# Substitutions in an antibody Fv against an HMA domain-containing protein

Target, an HMA domain-containing protein: MLTTKVSIPGIHCASCAAMIKDVSADFPQVKNVTVDIGTKNITIEHSDDFDLSAWTKEIESLGDTYKVFSIAV

Starting Fv, numbered sequentially along each chain: VH: QITLKESGPTLVKPTQTLTLTCTFSGFSFDDRGTAMSWIRQPPGKALEWLASIYSRDIKEYNPSLKSRLTVTKDTSKNQVVLTMTNMDPVDTATYYCARLNIHGFEYWGQGTLVTVSS VL: DIQMTQSPSSLSTSVGDRVTITCRASQDIGYDVAWYQQKPGKAPKLLIYDASTVNSGVASRFSGSGSGTDFTFTISSLQPEDVATYFCQQYVAFPLTFGQGTKLEIK

In silico complex, binder last:
Amino acid sequence: MLTTKVSIPGIHCASCAAMIKDVSADFPQVKNVTVDIGTKNITIEHSDDFDLSAWTKEIESLGDTYKVFSIAV
Amino acid sequence: QITLKESGPTLVKPTQTLTLTCTFSGFSFDDRGTAMSWIRQPPGKALEWLASIYSRDIKEYNPSLKSRLTVTKDTSKNQVVLTMTNMDPVDTATYYCARLNIHGFEYWGQGTLVTVSS
Amino acid sequence: DIQMTQSPSSLSTSVGDRVTITCRASQDIGYDVAWYQQKPGKAPKLLIYDASTVNSGVASRFSGSGSGTDFTFTISSLQPEDVATYFCQQYVAFPLTFGQGTKLEIK
Repeated sequence: MLTTKVSIPGIHCASCAAMIKDVSADFPQVKNVTVDIGTKNITIEHSDDFDLSAWTKEIESLGDTYKVFSIAV
Repeated sequence: QITLKESGPTLVKPTQTLTLTCTFSGFSFDDRGTAMSWIRQPPGKALEWLASIYSRDIKEYNPSLKSRLTVTKDTSKNQVVLTMTNMDPVDTATYYCARLNIHGFEYWGQGTLVTVSS
Repeated sequence: DIQMTQSPSSLSTSVGDRVTITCRASQDIGYDVAWYQQKPGKAPKLLIYDASTVNSGVASRFSGSGSGTDFTFTISSLQPEDVATYFCQQYVAFPLTFGQGTKLEIK
């Protein structure tokens, strides 16, 4: 079980969090997604074959509000 | 042109299960960023959000009613279905389907009045 | 749950008057407020979103302002076709909740 954190500074609403979880359902390697609207941080619990780039592309397809930024570990 | 239309029974007896269908056109439910929702309005009263369903089957329910609600979708038919169990006269309302985005409920069906009486 | 409280509950005024309706959230909701118009027997129509952004196709006499907990909806000059009930709604958190409405009438 691995954990990846990213930032999506544009999220601010309940539907934003639900949409991120909804898109993540297409990724079987993702075990859990936590969305923190206050910090704008997304925590992804996943297996080691998770493709963050593919996930990021799908999230950003929701619109410019969903631009994903890396967080240093 | 986006349209939404509710269909189902207009009269239900107490304790029965209500099933309503929302049929929509002008967009695909596979379009991400869109949720289909159910909202009701008792006569002369405020709107009450019931449930939302997202394209990958994420669901959100009003917690005060969650034990009585099920929302499902059929993407190939452009349909969303609400099931509400154990109907009571206080559940008499106009039931709307609506499309939810990051800006609220932009598109609404015309609504269907459901009366619950003996 | 976030409660949305509108004031006044009803309002009777004259054509051409400025109308102001307020909505208070029970906690800070940023700017995640929409305003709807509902005419008798019809579904709600989205007028304002994100507290102050006027939806496409909505007349310029409608406006909104506010942030945090206090929000205002304004009709700059009331027209006969504006007779309706107006609702605020928050979308920052589930459950999504609506104000109880303000019924607007013409004297």

All structures and binding effects were computed rather than measured, and may be mistaken.

## Heavy-chain N101T + light-chain Y31D

N101T + Y31D left predicted binding about the same, so the starting Fv remained the parent. Light-chain Y31 had rested against target H12, and heavy-chain N101 had grazed target S15. Neither replacement held a steady contact, suggesting that little depended on those interactions.

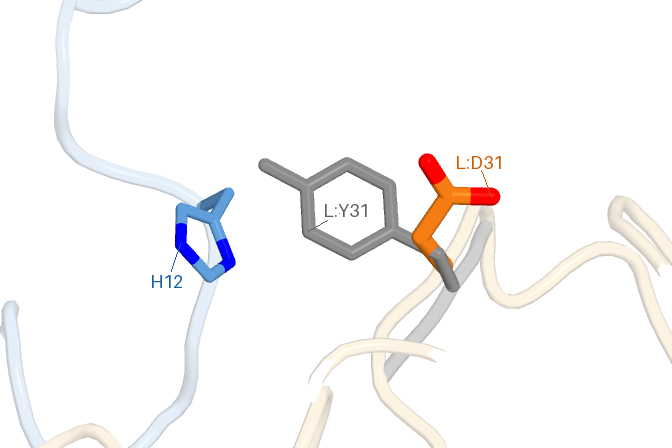
Light-chain Y31D beside target H12, with the old side chain in gray, the new one in orange and the target in blue. In every panel, a dashed line is a polar contact in that particular model; some don't hold up in repeat predictions, and the text doesn't count them.

## Heavy-chain R32I + light-chain A93Y

R32I + A93Y ranked level with the parent and was not kept. In CDR-H1, isoleucine gave up the arginine's salt bridges to target D26 and E58 but still leaned on target L62. Those charge pairs may have been worth little, as is common near solvent. Light-chain residue 93 only brushed target A14, before and after.

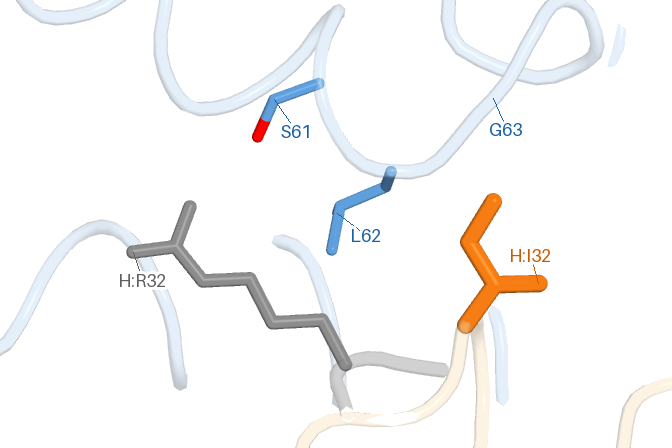
Heavy-chain R32I near target S61, L62 and G63, with the old binder laid onto the new pose.

## Heavy-chain R32Y + R56Y + I58E

R32Y + R56Y + I58E was predicted to diminish binding and was dropped. Both tyrosines still reached target D26, but the arginines' salt bridges disappeared, as did a hydrogen bond from heavy-chain S55 to target D22. The new glutamate lay against target A18, K21 and D22. Removing two positive charges and adding a negative one probably suited this acidic helix poorly.

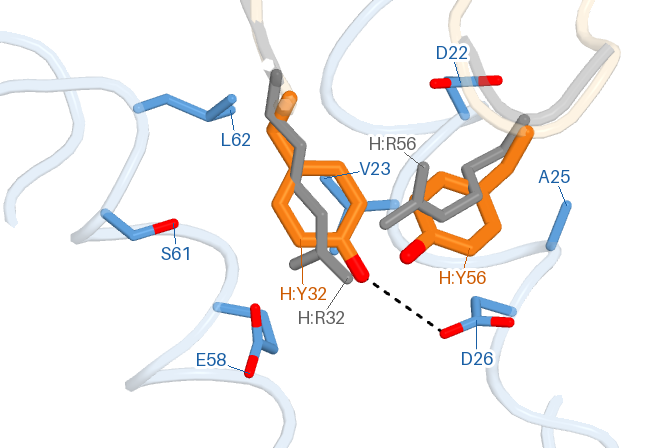
Heavy-chain R32Y + R56Y among target D22, V23, A25, D26, E58, S61 and L62.

## Heavy-chain S55A + F105L

S55A + F105L was computed to be neutral, and the parent stood. Alanine lost the serine's hydrogen bonds to target D22, while heavy-chain residue 105 had no stable target contact in either form. Elsewhere, heavy-chain R32 gained a hydrogen bond to target S61, and light-chain F94 slipped off target A18. The serine's bonds appeared dispensable or readily offset.

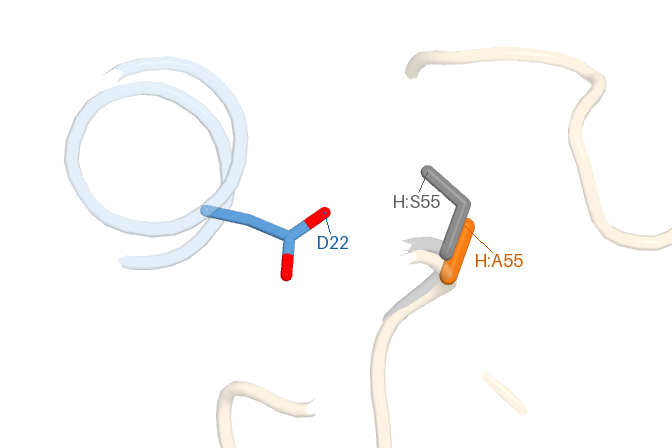
Heavy-chain S55A next to target D22.

## Heavy-chain G33L + Y54N + light-chain V92Y

G33L + Y54N + V92Y gave a large predicted loss and was discarded. The candidate could not be placed reliably on the target, so its contacts were unknown. In the parent, heavy-chain Y54 had covered target A18, M19 and D22 and hydrogen-bonded to S15. Losing that ring was a plausible cause, though it could not be separated from the added bulk at the other two sites.

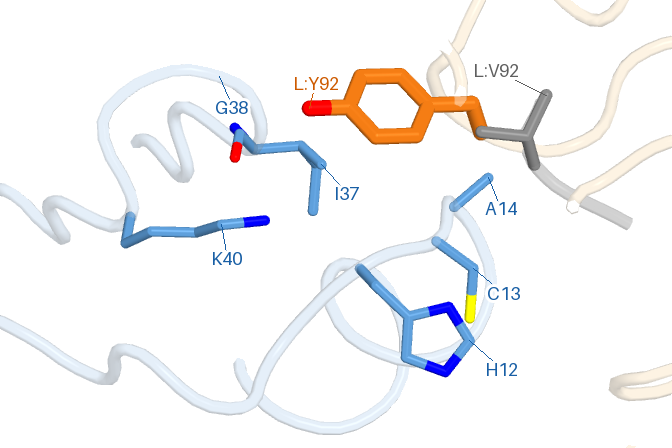
Light-chain V92Y with target H12, C13, A14, I37, G38 and K40.

## Heavy-chain Y54R + light-chain Y31H + F94N

Y54R + Y31H + F94N ranked far lower, leaving the parent in place. Again, no trustworthy pose emerged. Besides heavy-chain Y54, the candidate replaced the light-chain rings that had sat on target H12 (Y31) and on target A14 and A18 (F94). The more polar replacements probably could not supply that aromatic packing.

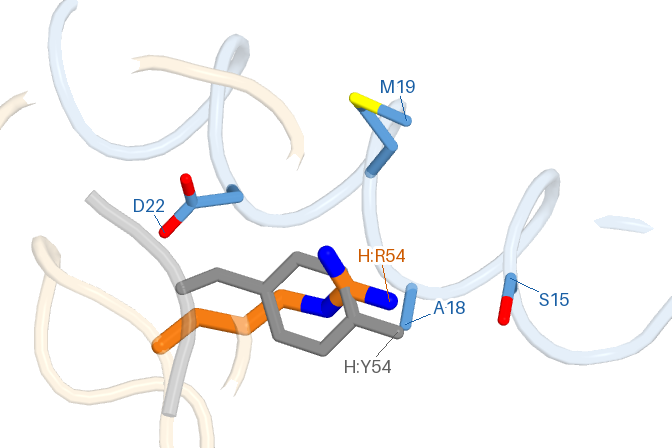
Heavy-chain Y54R with target S15, A18, M19 and D22.

## Heavy-chain R32L + N101T + light-chain Y91L

R32L + N101T + Y91L was predicted to boost binding and became the parent. Heavy-chain L32 traded the salt bridges for packing against target V23, E58 and L62, a partly hydrophobic patch that may suit leucine. Heavy-chain T101 made no lasting contact. Light-chain L91 preserved the main-chain hydrogen bond to target A14, which does not require a ring. No single substitution could be credited.

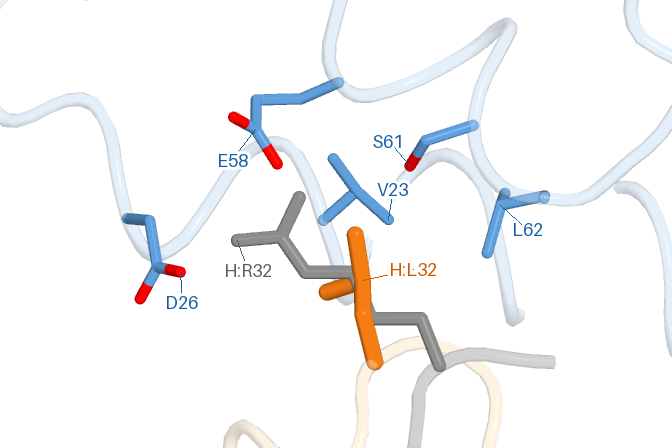
Heavy-chain R32L among target V23, D26, E58, S61 and L62.

## Heavy-chain Y54F + R56K

Y54F + R56K was computed to be strongly unfavorable and was set aside. Phenylalanine retained the packing against target A18, M19 and D22 but, lacking a hydroxyl, lost the hydrogen bond to S15. Lysine reproduced the arginine's contacts, including the salt bridge to target D26. The hydroxyl or arginine's broader charged group may have mattered, but the contacts did not explain so large a drop.

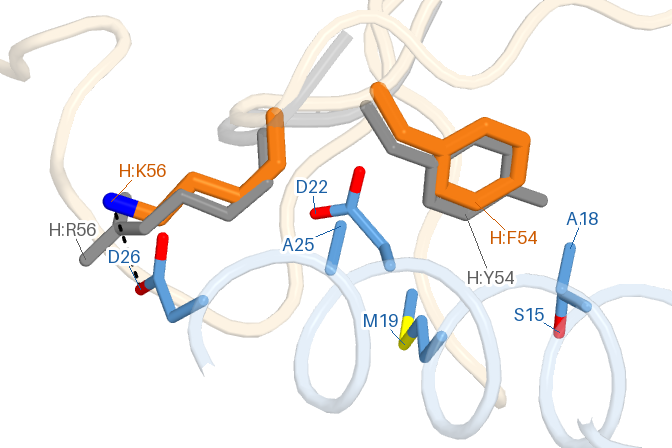
Heavy-chain Y54F + R56K along target S15, A18, M19, D22, A25 and D26.

## Heavy-chain G33L + I58Y + light-chain V92Y

A predicted gain made G33L + I58Y + V92Y the next parent. Heavy-chain Y58 kept the contacts with target K21 and D22 and extended to A18. Light-chain Y92 reached target I37, and heavy-chain L33 skimmed target M19, L62 and Y66.

The wider packing apparently outweighed the loss of heavy-chain Y54's hydrogen bond and L100's packing with target S15, and of heavy-chain S55's backbone bond to target D22. Since G33L and V92Y were tolerated here, Y54N became the likelier cause of the earlier loss involving them.

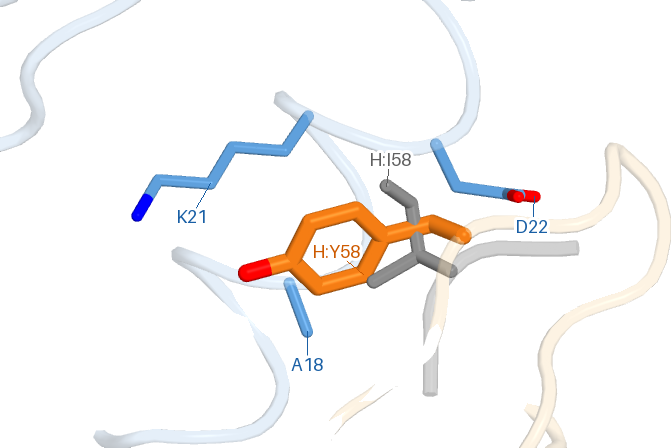
Heavy-chain I58Y beside target A18, K21 and D22.

## Heavy-chain L33I + Y58D + light-chain L91T

L33I + Y58D + L91T was expected to hurt binding badly and went no further. Aspartate gave up the ring's packing against target A18 and K21 and put a negative charge beside D22, both plausible penalties. A new salt bridge from heavy-chain E60 to target K21 did not compensate. Contacts at the other two sites changed little.

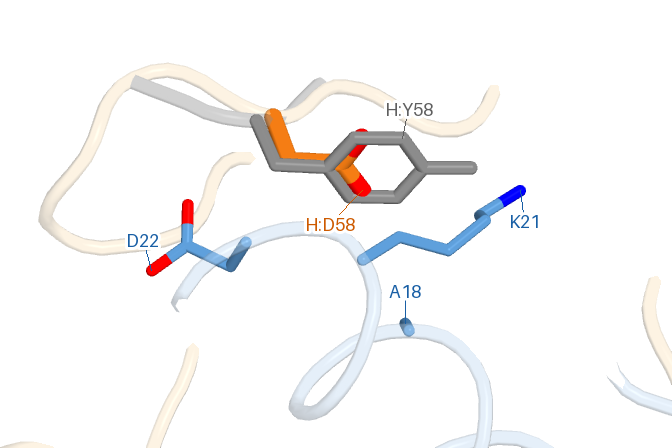
Heavy-chain Y58D beside target A18, K21 and D22.

## Heavy-chain L32N + S55Y

With L32N + S55Y, predicted binding hardly moved, and the parent was retained. Heavy-chain L32 had only a glancing contact with target L62 in this parent, and asparagine sat more snugly there. Tyrosine lost the serine's hydrogen bond to target D22. Both positions appeared tolerant.

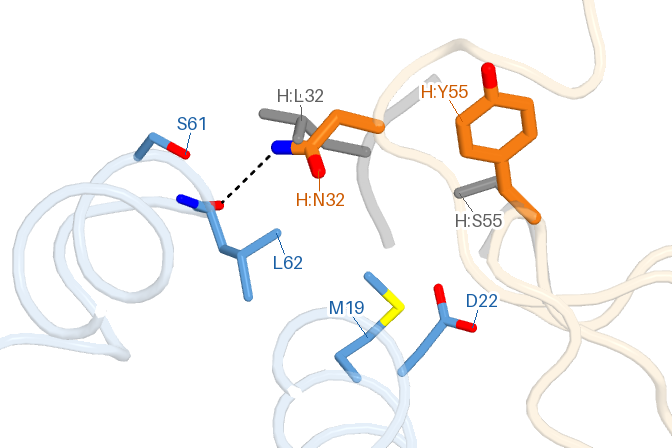
Heavy-chain L32N + S55Y with target M19, D22, S61 and L62.

## Heavy-chain Y58I + light-chain Y92M

Y58I + Y92M ranked lower, so both tyrosines stayed. The backbone hydrogen bonds to target D22 and A14 survived, but isoleucine no longer covered target A18 and methionine missed target I37. This suggested that the packing of one or both rings had contributed.

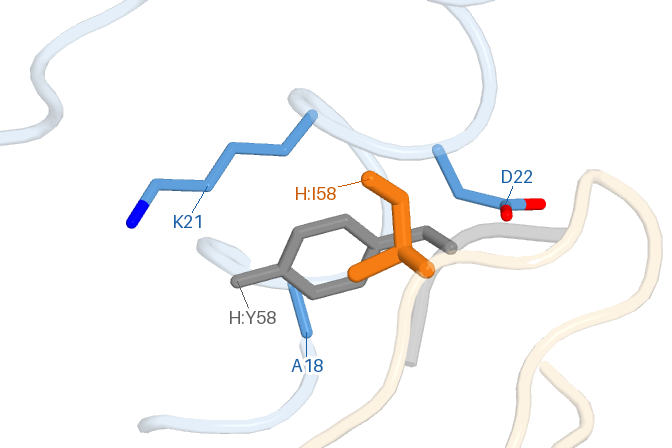
Heavy-chain Y58I near target A18, K21 and D22.

## Heavy-chain Y58Q + L100D + light-chain D32W

Y58Q + L100D + D32W brought a predicted loss and was not adopted. Glutamine lost the packing against target A18, while heavy-chain D100 added a charge that merely grazed target S15. Light-chain W32 lay against target H12 and C13 and bonded to the H12 backbone, but light-chain Y31 lost its hold on that histidine. These costs may have outweighed new contacts from heavy-chain Y54 and I102 to target S15.

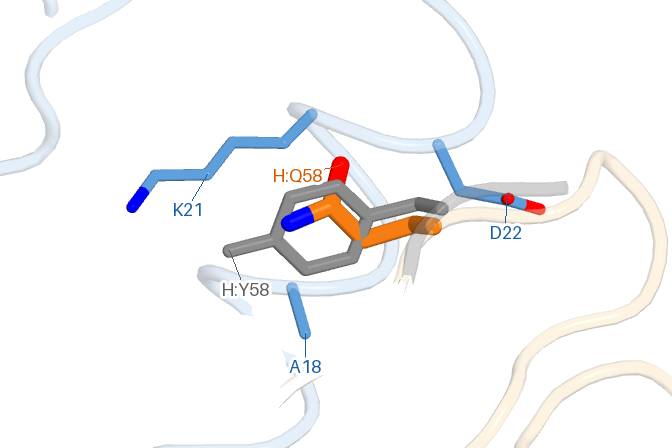
Heavy-chain Y58Q near target A18, K21 and D22.

## Heavy-chain T34V + light-chain A93V

T34V + A93V was expected to help binding and was carried forward. Heavy-chain V34 lost the threonine's faint contact with target M19, and light-chain V93 only brushed target A14 and I37. Heavy-chain I102, however, gained packing against target H12. The valines may have adjusted the loops, since their own contacts explained little.

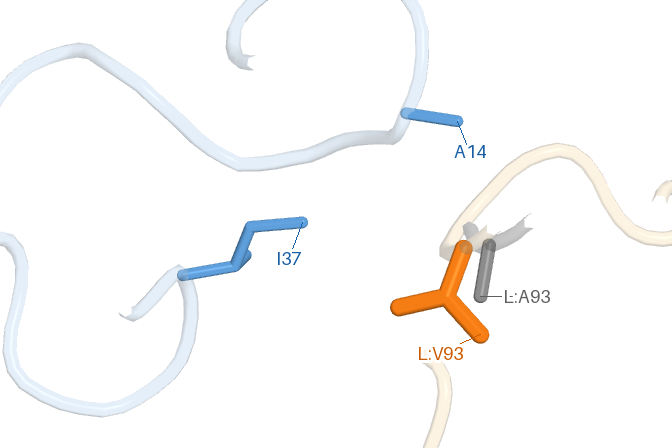
Light-chain A93V with target A14 and I37.

## Heavy-chain S55A + light-chain D32V

No appreciable change was predicted for S55A + D32V, and neither substitution was kept. Valine exchanged the aspartate's hydrogen bond to target H12 for packing against C13, which perhaps offset heavy-chain I102 and light-chain Y92 also coming off that histidine. Heavy-chain residue 55 stayed at the fringe of target D22.

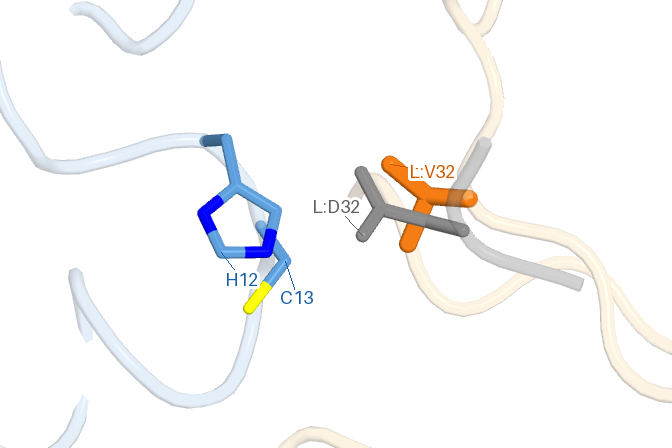
Light-chain D32V beside target H12 and C13.

## Heavy-chain Y58F + L100K + light-chain D32Y

Y58F + L100K + D32Y was predicted to diminish binding sharply and was rejected. Phenylalanine kept the tyrosine's contacts, and heavy-chain K100 gained a hydrogen bond to target S15. Light-chain Y32 rested on target H12 without the former hydrogen bond, and light-chain Y31 lost its packing there. Heavy-chain R56 lost its salt bridge to target D22, and heavy-chain I102 its contact with target C13. Crowding near the histidine or a poorly accommodated lysine could have been responsible.

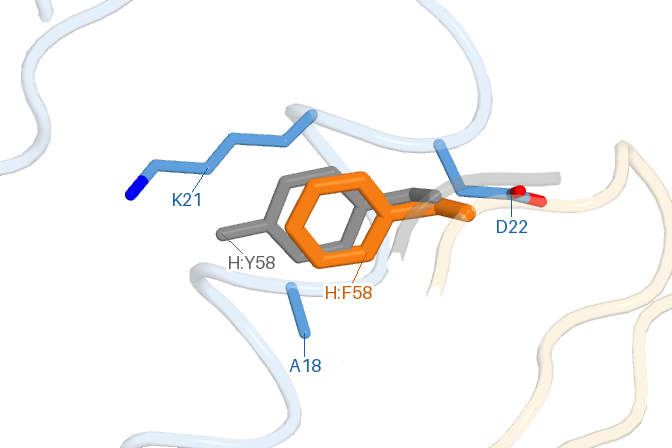
Heavy-chain Y58F with target A18, K21 and D22.

## Heavy-chain R32L + G33L + T34V + I58Y + N101T + light-chain Y91L + V92Y + A93V

The best design carried these substitutions, ranked far higher than the starting Fv and had a confidently predicted interface.

Final sequence: VH: QITLKESGPTLVKPTQTLTLTCTFSGFSFDDLLVAMSWIRQPPGKALEWLASIYSRDYKEYNPSLKSRLTVTKDTSKNQVVLTMTNMDPVDTATYYCARLTIHGFEYWGQGTLVTVSS VL: DIQMTQSPSSLSTSVGDRVTITCRASQDIGYDVAWYQQKPGKAPKLLIYDASTVNSGVASRFSGSGSGTDFTFTISSLQPEDVATYFCQQLYVFPLTFGQGTKLEIK

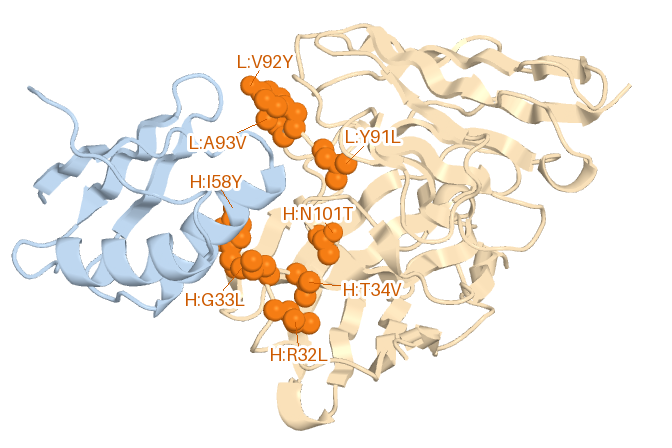
The final complex, with the target in pale blue, the binder in pale orange and side chains that differ from the start as orange spheres.

## What the predictions favored

Along the target helix from A18 to D26, the predictions favored aromatic packing and a positive charge from CDR-H2. Heavy-chain Y54 and Y58 together covered target A18, M19, K21 and D22. Heavy-chain R56 paired with target D22 and D26, and the backbone of heavy-chain residues 56 to 58 hydrogen-bonded to D22. Nearby, aliphatic heavy-chain L33 settled against target M19 and L62.

Around target H12 to A14, they favored main-chain hydrogen bonds from light-chain L91 and Y92, surrounded by the rings of light-chain Y31, Y92 and F94 and by hydrophobic heavy-chain I102. Light-chain position 32 accepted aspartate or valine, while heavy-chain positions 32 and 55 tolerated varied side chains.

Every candidate combined substitutions, so the warnings remained inferences. The predictions argued against replacing heavy-chain Y54, R56 or Y58, placing an acid beside target D22, charging heavy-chain position 100, or putting a bulky ring at light-chain position 32.